# Designing an antibody Fv against Q9LSS7

The target, from UniProt entry Q9LSS7: MGNTSDDDKILSYEDVVLRRSDLDILNGPIFLNDRVIEFYLSFLSTVHSSTTISLIPPSIAFWISNCPDTEYLKDFMKPLNLRDKDLLILPVNDNSNVEVAEGGLHWSLLVYYKEANTFVHHDSYMGVNRWSAKQLFKAVSPFVSNGDASYKECTDTPQQKNGYDCGVFLLATARVICEWFSSGGMKNRDELWFANVKETVPDLVNHLREEILALIKKLMSESVSK

The starting Fv, with heavy (HC) and light (LC) chains each numbered sequentially: VH: QVQLQESGPGLVKPSQTLSLTCSFSGFSLSTSGVGVGWIRQPSGKGLEWLAYIYWDDDKSYNPSLKSRLTISKDTSKNQVSLKITSVTAADTAVYFCARYPASTFDYWGQGTLVTVSS VL: DIQMTQSTSSLSASVGDRVTITCRASQGISNYLSWYQQKPGKAVKLLIYYASSLQSGVPSRFSGSGSGTDYTLTISSLQQEDFATYFCQQSYSTPYTFGQGTKLEIK

The predicted pose of the binder on its target:
Amino acid sequence: MGNTSDDDKILSYEDVVLRRSDLDILNGPIFLNDRVIEFYLSFLSTVHSSTTISLIPPSIAFWISNCPDTEYLKDFMKPLNLRDKDLLILPVNDNSNVEVAEGGLHWSLLVYYKEANTFVHHDSYMGVNRWSAKQLFKAVSPFVSNGDASYKECTDTPQQKNGYDCGVFLLATARVICEWFSSGGMKNRDELWFANVKETVPDLVNHLREEILALIKKLMSESVSK
Amino acid sequence: QVQLQESGPGLVKPSQTLSLTCSFSGFSLSTSGVGVGWIRQPSGKGLEWLAYIYWDDDKSYNPSLKSRLTISKDTSKNQVSLKITSVTAADTAVYFCARYPASTFDYWGQGTLVTVSS
Amino acid sequence: DIQMTQSTSSLSASVGDRVTITCRASQGISNYLSWYQQKPGKAVKLLIYYASSLQSGVPSRFSGSGSGTDYTLTISSLQQEDFATYFCQQSYSTPYTFGQGTKLEIK
């Protein structure tokens, strides 16, 4: 079975390969896939190119949550050098059963901020990913702290108004937090980025698909012209 | 505790405007993440979504009724209002307001009956 | 518009019975489905959201399942207070739409 034109490679960006079908996803009222999410997280990593920020790809975060072997996890985590990071951005997916072909369809965001020694979970749909986020928190916490980091659900997280924009909320929230951090970060331990997320994400999500699409097209053009 | 209560006129004549108010407590539309929606139920029939208004003033209306609906909020009073213009007998229903955190209605009022009759 | 169909309008059962109520969407809704309970003169109560997530304060005898277009509400051991009308609702896209309801009656 050969590939259709929808499967054609259109861009290689860092370690992500985008295909024509990924553009169609951005245009439609449908879920963002893990490739589009990884692409934009990689882009944010480039824009906020700091040795102290790490944006974890979706596949890596999923694997960390589901690794059954503590010693294998240690070897995997060592090169990530997470203990040296001041900000970690970790996508969360609600796939609770790796053996089911129709895995999770809901994306949310787990963020670690070293100065507050706190993990914060942002979920745009009624906190349905709380269990998945806690599993990721438990898996990552030993590698960024001595297991003493706090976990917080942010109940003021902007909520999605349809069944397909959770990935857009994830990316918008990640972007706002990266911008907050790059602008100097915390002045008050209880305030963090919460007001910025609350006030900025609702408007940003209305335009973010178009922005990502325009970005991809720009990068495709630059790739051709050299 | 989250509570919502609808108030309305009970009886409205055809061609008039129906005005409904939802008063709520236990949450605020001045904070992020939630809204209020309106749903109606004609006697012996199913539920029909009418509109929502979100904390950031984002609004949406059922397309079949959009030209006759107006939703608004008064955040300082913890109230949301719905107006339906040019009512007919088909608008006779129990009207509910409900809290709208994300495309789902987690707490509802008890409903208020509105009868359109000459 | 996404149509929601509850093929059974009325269901008779006895206290202690296991009861299932089904709901079908006219297209895939990716688990963005809620179940509600309605009793006359009472506020409508959310039972289940996201197909299977139990709302706070709802007894554990209620559960939801399904995917794609086909969803089910289950009451594992029916209690006296569970006689009511049950509605499904898709929350995938506007206009949000409800099933016609299934009235659960005492046999």

All structures and binding effects described here are computed predictions, not measurements.

## Trial 1: HC G35S

The starting design, our first incumbent, has no reliable pose on the target. Replacing HC G35 with serine in CDR-H1 is predicted to be probably damaging. The pose stays unresolved, so contacts cannot say why.

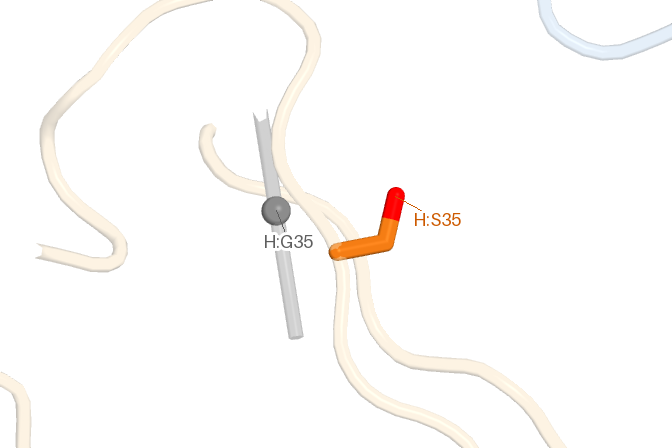
HC G35S, with the old side chain gray and the new orange; target residues, blue in close-ups, are too distant to appear. Throughout, dashed lines are the polar contacts of just the one model drawn; the text goes by what most predictions agree on, which may be fewer bonds.

## Trial 2: LC S53T and Q55E

These changes add a methyl group and a negative charge to CDR-L2, where contacts are unknown. They are predicted to be tolerated, but yield no dependable pose and are dropped.

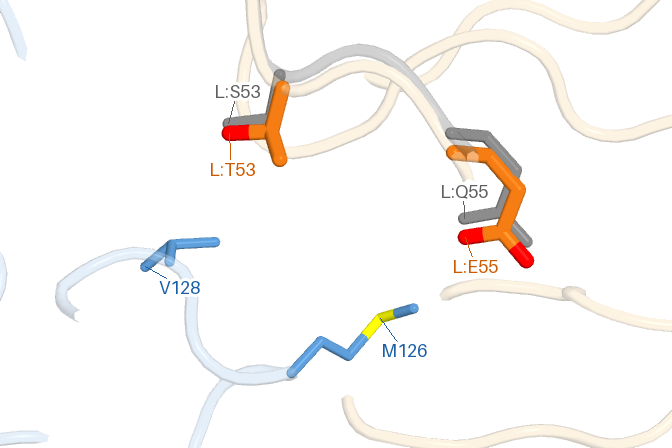
LC S53T and Q55E with target M126 and V128.

## Trial 3: HC V34M

A longer, flexible methionine replaces the branched HC V34 in CDR-H1. The variant probably comes out behind in the prediction. Its placement remains uncertain, and valine stays.

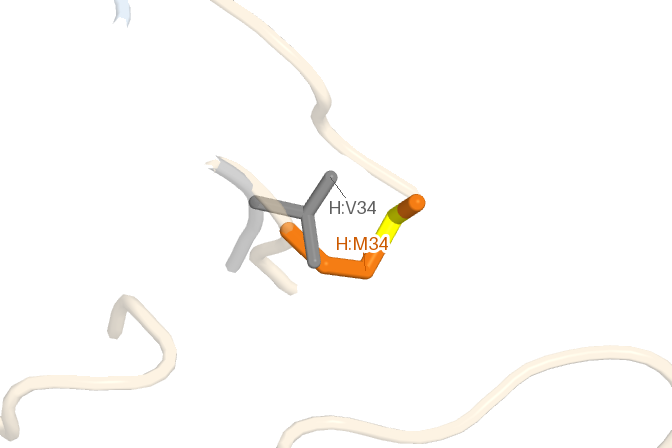
HC V34M, with no target residue near enough to draw.

## Trial 4: LC Y32W

Tryptophan enlarges the aromatic side chain at LC 32 in CDR-L1. Predicted binding is probably weaker, with no trustworthy pose to explain it. Tyrosine is retained.

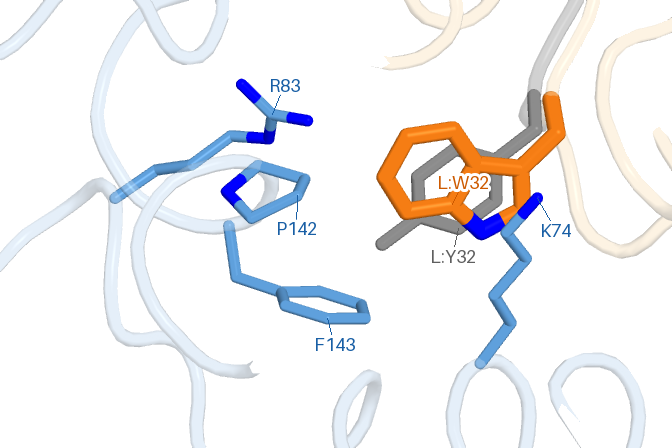
LC Y32W, with the old binder overlaid on the new pose, beside target K74, R83, P142 and F143.

## Trial 5: HC A102G

This change removes a methyl group from CDR-H3. It is predicted to strengthen binding greatly, and the variant becomes the incumbent.

A well-defined pose appears, with HC G102 grazing target Y125, Q159 and Q160. Such light contact suggests an indirect benefit: in this sequence, glycine may help the loop settle against the target.

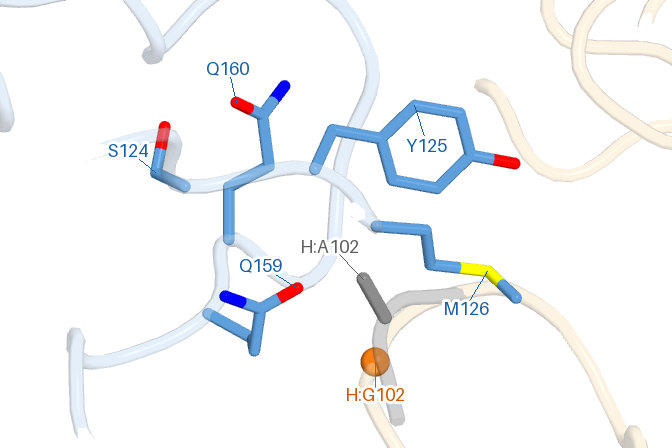
HC A102G with target Y125, M126, Q159 and Q160.

## Trial 6: HC S60Y and G102A, LC G28R

Alanine returns at the lightly contacting HC 102, while large side chains replace HC S60 and LC G28, neither of which steadily touches the target. The combination comes out far behind in the prediction and is discarded.

The defined pose is lost, and no single change can be blamed.

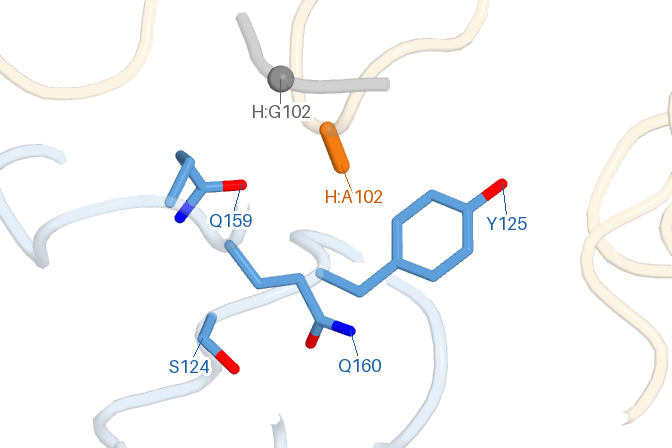
HC G102A with target S124, Y125, Q159 and Q160.

## Trial 7: HC G102A, LC G28R, S30T and N31K

HC G102A and LC G28R now accompany changes to LC S30, which skims target L105, and LC N31, which rests against it. The set is predicted to be advantageous and is carried forward.

LC R28 forms a salt bridge with target E102, and HC A102 nestles against target Y125 and M126. LC T30 makes only glancing contacts, and LC K31 leaves L105. HC S103 trades a hydrogen bond to the target's Q160 backbone for one to Y125, while HC Y54 loses its bond to the Q159 backbone.

Charge pairing and nonpolar packing plausibly help. Yet trial 6 had the same alanine and arginine, so their value appears to depend on the surrounding sequence.

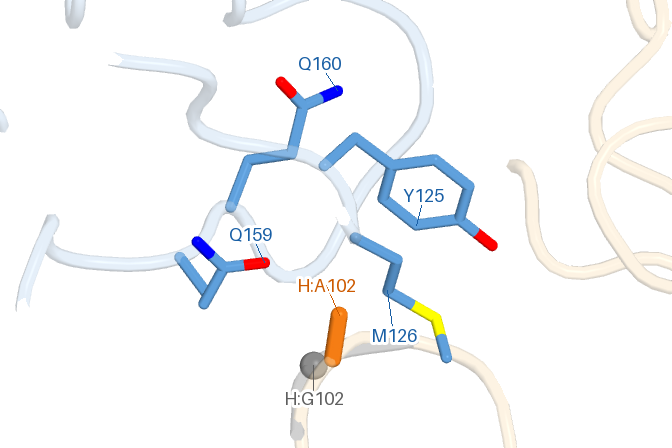
HC G102A with target Y125, M126, Q159 and Q160.

## Trial 8: HC A102L, LC R28Y, Y49F and Y92I

HC A102 sits against target Y125 and M126, and LC R28 pairs with E102. LC Y49 covers target M126 and V128, while LC Y92 lies on G163 and Y164, bonding backbone to backbone with G163. Changing all four is predicted to be severely damaging, and the incumbent stands.

No reliable pose survives. Crowding by leucine, a lost salt bridge and reduced aromatic packing are all possible causes.

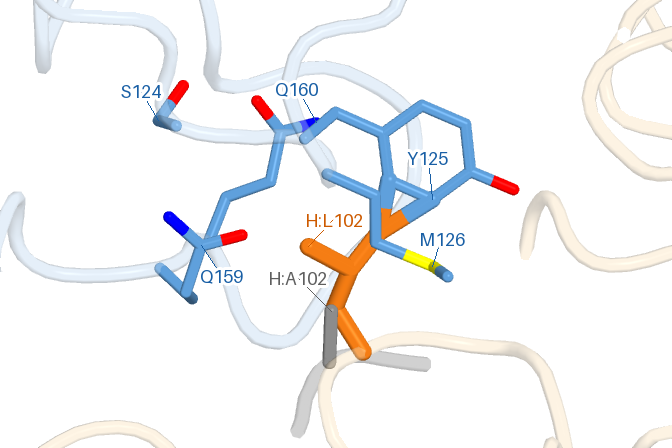
HC A102L with target Y125, M126, Q159 and Q160.

## Trial 9: HC S30D and G33S, LC K31N

None of the three outgoing residues has a stable target contact. Predicted binding is essentially unchanged, so the changes are set aside.

HC S33 hydrogen-bonds to target D156, HC D30 brushes K198, and LC N31 regains L105. However, the HC T31 backbone loses its hydrogen bond to target K198, which may cancel the gains.

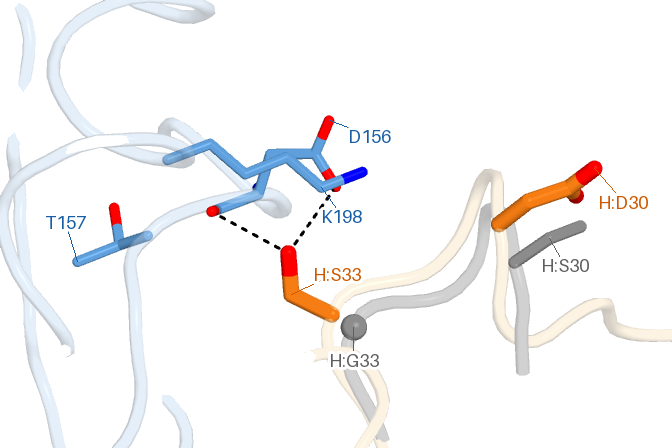
HC G33S and S30D with target D156, T157 and K198.

## Trial 10: HC Y54F, LC K31N

HC Y54, which lies against target K161, loses its hydroxyl, and the unengaged LC K31 reverts to asparagine. The pair is predicted to weaken binding and is not kept.

HC F54 still meets K161 and LC N31 reaches target L105, so the contacts do not explain the drop. The hydroxyl may matter, but it is not tested alone.

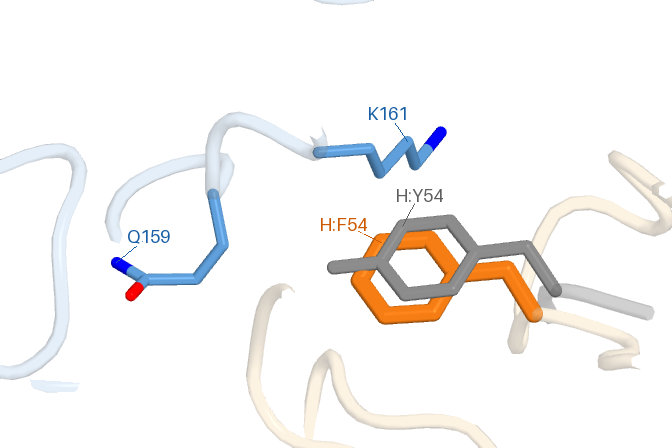
HC Y54F with target Q159 and K161.

## Trial 11: HC G33S, LC K31N

This repeats trial 9 without HC S30D, again replacing residues with no lasting contact. The prediction is a tie, and the incumbent remains.

HC S33 bonds to target D156, HC W55 gains contact with P202, and LC N31 just reaches L105. The bond from HC T31 to target K198 again disappears, suggesting another even trade.

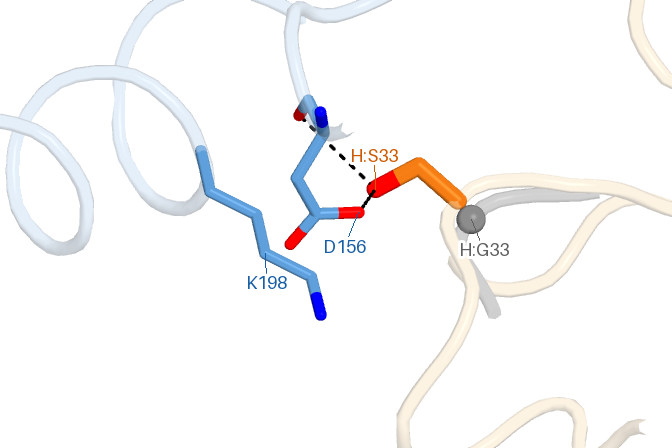
HC G33S with target D156 and K198.

## Trial 12: HC G33S and D57K, LC K31H, S34A and T94E

None of these five positions consistently contacts the target in the incumbent. The variant comes out ahead in the prediction, and all five changes are kept.

HC S33 bonds to the side chain and backbone of target D156, LC H31 leans on L105, and LC E94 lightly touches K161, a complementary charge. HC K57 and LC A34 remain unengaged. Elsewhere, HC W55 meets target P202, and HC A102 adds contact with Q159 and a backbone hydrogen bond to Y125.

The fit seems to tighten broadly. HC G33S brought no net gain in earlier combinations, so it cannot take sole credit.

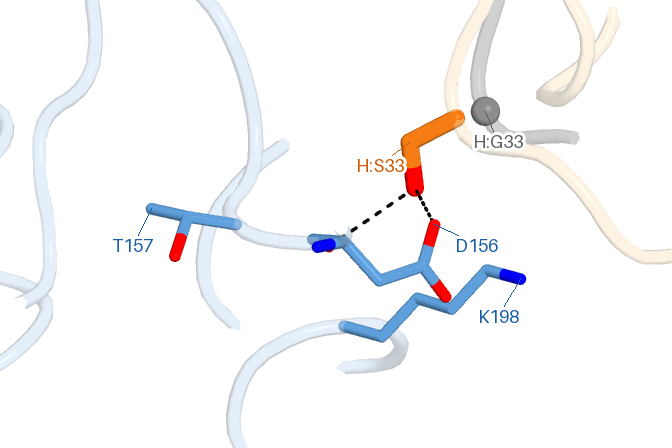
HC G33S with target D156, T157 and K198.

## Trial 13: LC H31N and A51T

LC H31 rests on target L105, while LC A51 has no steady partner. Their replacements are predicted to be tolerated, without displacing the incumbent.

LC N31 shifts to target G104 and LC T30 meets G103. LC Y49 and Y50 gain hydrogen bonds to the target backbone at M126 and G104, respectively. These may merely compensate for leaving L105.

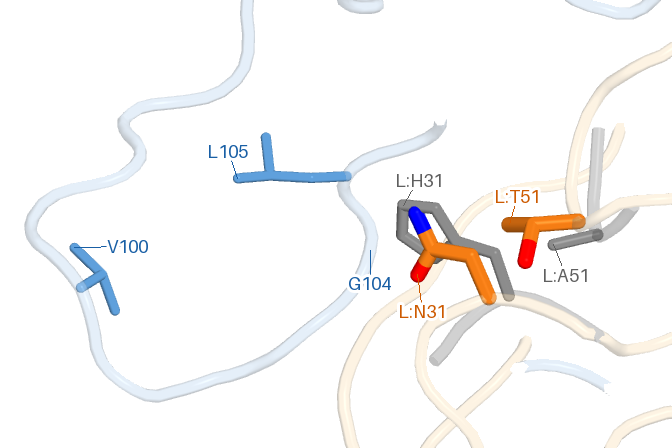
LC H31N and A51T with target V100, G104 and L105.

## Trial 14: HC K57R, LC H31N and A51T

The same LC changes come with a charge-preserving swap at HC K57, which has no stable contact. The prediction is again level, and nothing is adopted.

HC R57 finds no partner either. LC N31 and T30 hydrogen-bond to the target backbone at G104 and G103, respectively. Such bonds replace bonds to water, which may explain the lack of gain.

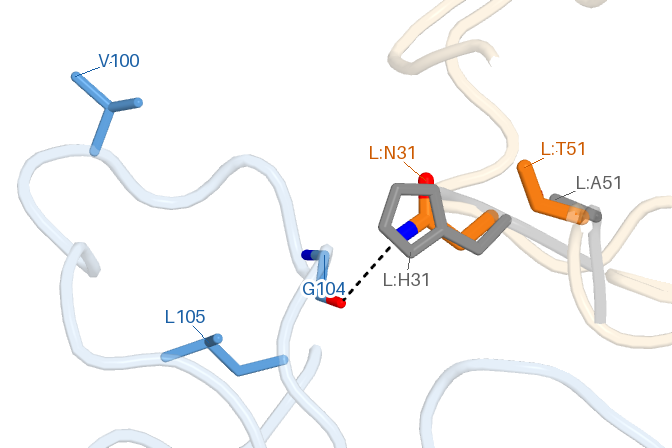
LC H31N and A51T beside target V100, G104 and L105.

## Trial 15: HC S33H

Histidine replaces the serine that hydrogen-bonds to target D156. The change is predicted to be neutral, and serine stays.

HC H33 keeps a bond to the D156 side chain and presses against target K198, but the backbone bonds go, as does HC W55's contact with P202. Added packing seems to balance those losses.

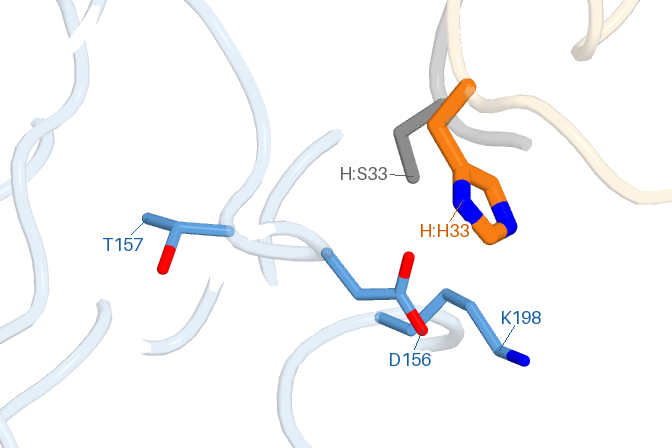
HC S33H with target D156, T157 and K198.

## The final design

The best design comes from trial 12 and is predicted to bind far better than the start, with a confidently modelled interface. It carries HC G33S and D57K, plus LC G28R, S30T, N31H, S34A and T94E.

Its sequence: VH: QVQLQESGPGLVKPSQTLSLTCSFSGFSLSTSSVGVGWIRQPSGKGLEWLAYIYWDKDKSYNPSLKSRLTISKDTSKNQVSLKITSVTAADTAVYFCARYPASTFDYWGQGTLVTVSS VL: DIQMTQSTSSLSASVGDRVTITCRASQRITHYLAWYQQKPGKAVKLLIYYASSLQSGVPSRFSGSGSGTDYTLTISSLQQEDFATYFCQQSYSEPYTFGQGTKLEIK

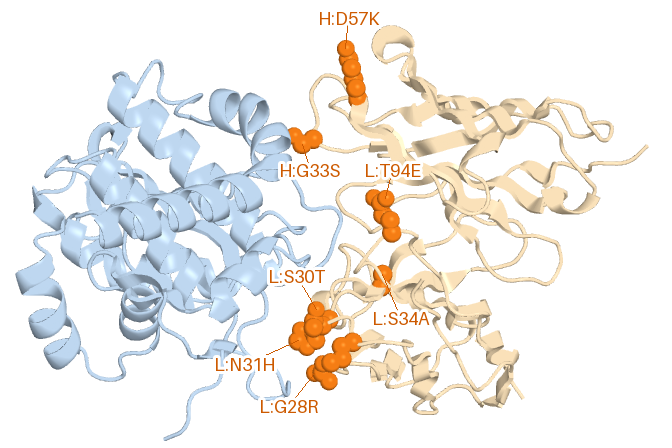
The final complex, with the target pale blue, the binder pale orange and side chains that differ from the start as orange spheres.

## What this target wants

The predictions favor a small residue at HC 102, beside target Y125 and M126: glycine or alanine, depending on context. Hydroxyl-bearing HC S103, HC T104 and LC S91 hydrogen-bond to Y125, while LC Y32, Y49, Y50 and Y92 supply aromatic cover across target Y125, M126, V128, G163 and Y164.

Charged target residues take complementary partners. E102 pairs with LC R28, and K161 with HC D58, amid HC Y52, Y54 and Y100. At the edges, target D156 accepts serine or histidine at HC 33, and HC W55 covers K198 and P202.

The predictions argue against combining bulk at HC 102 with replacement of LC R28 and the contacting tyrosines, and more tentatively against altering HC Y54 or LC Y32. Extra peripheral hydrogen bonds often leave predicted binding unchanged.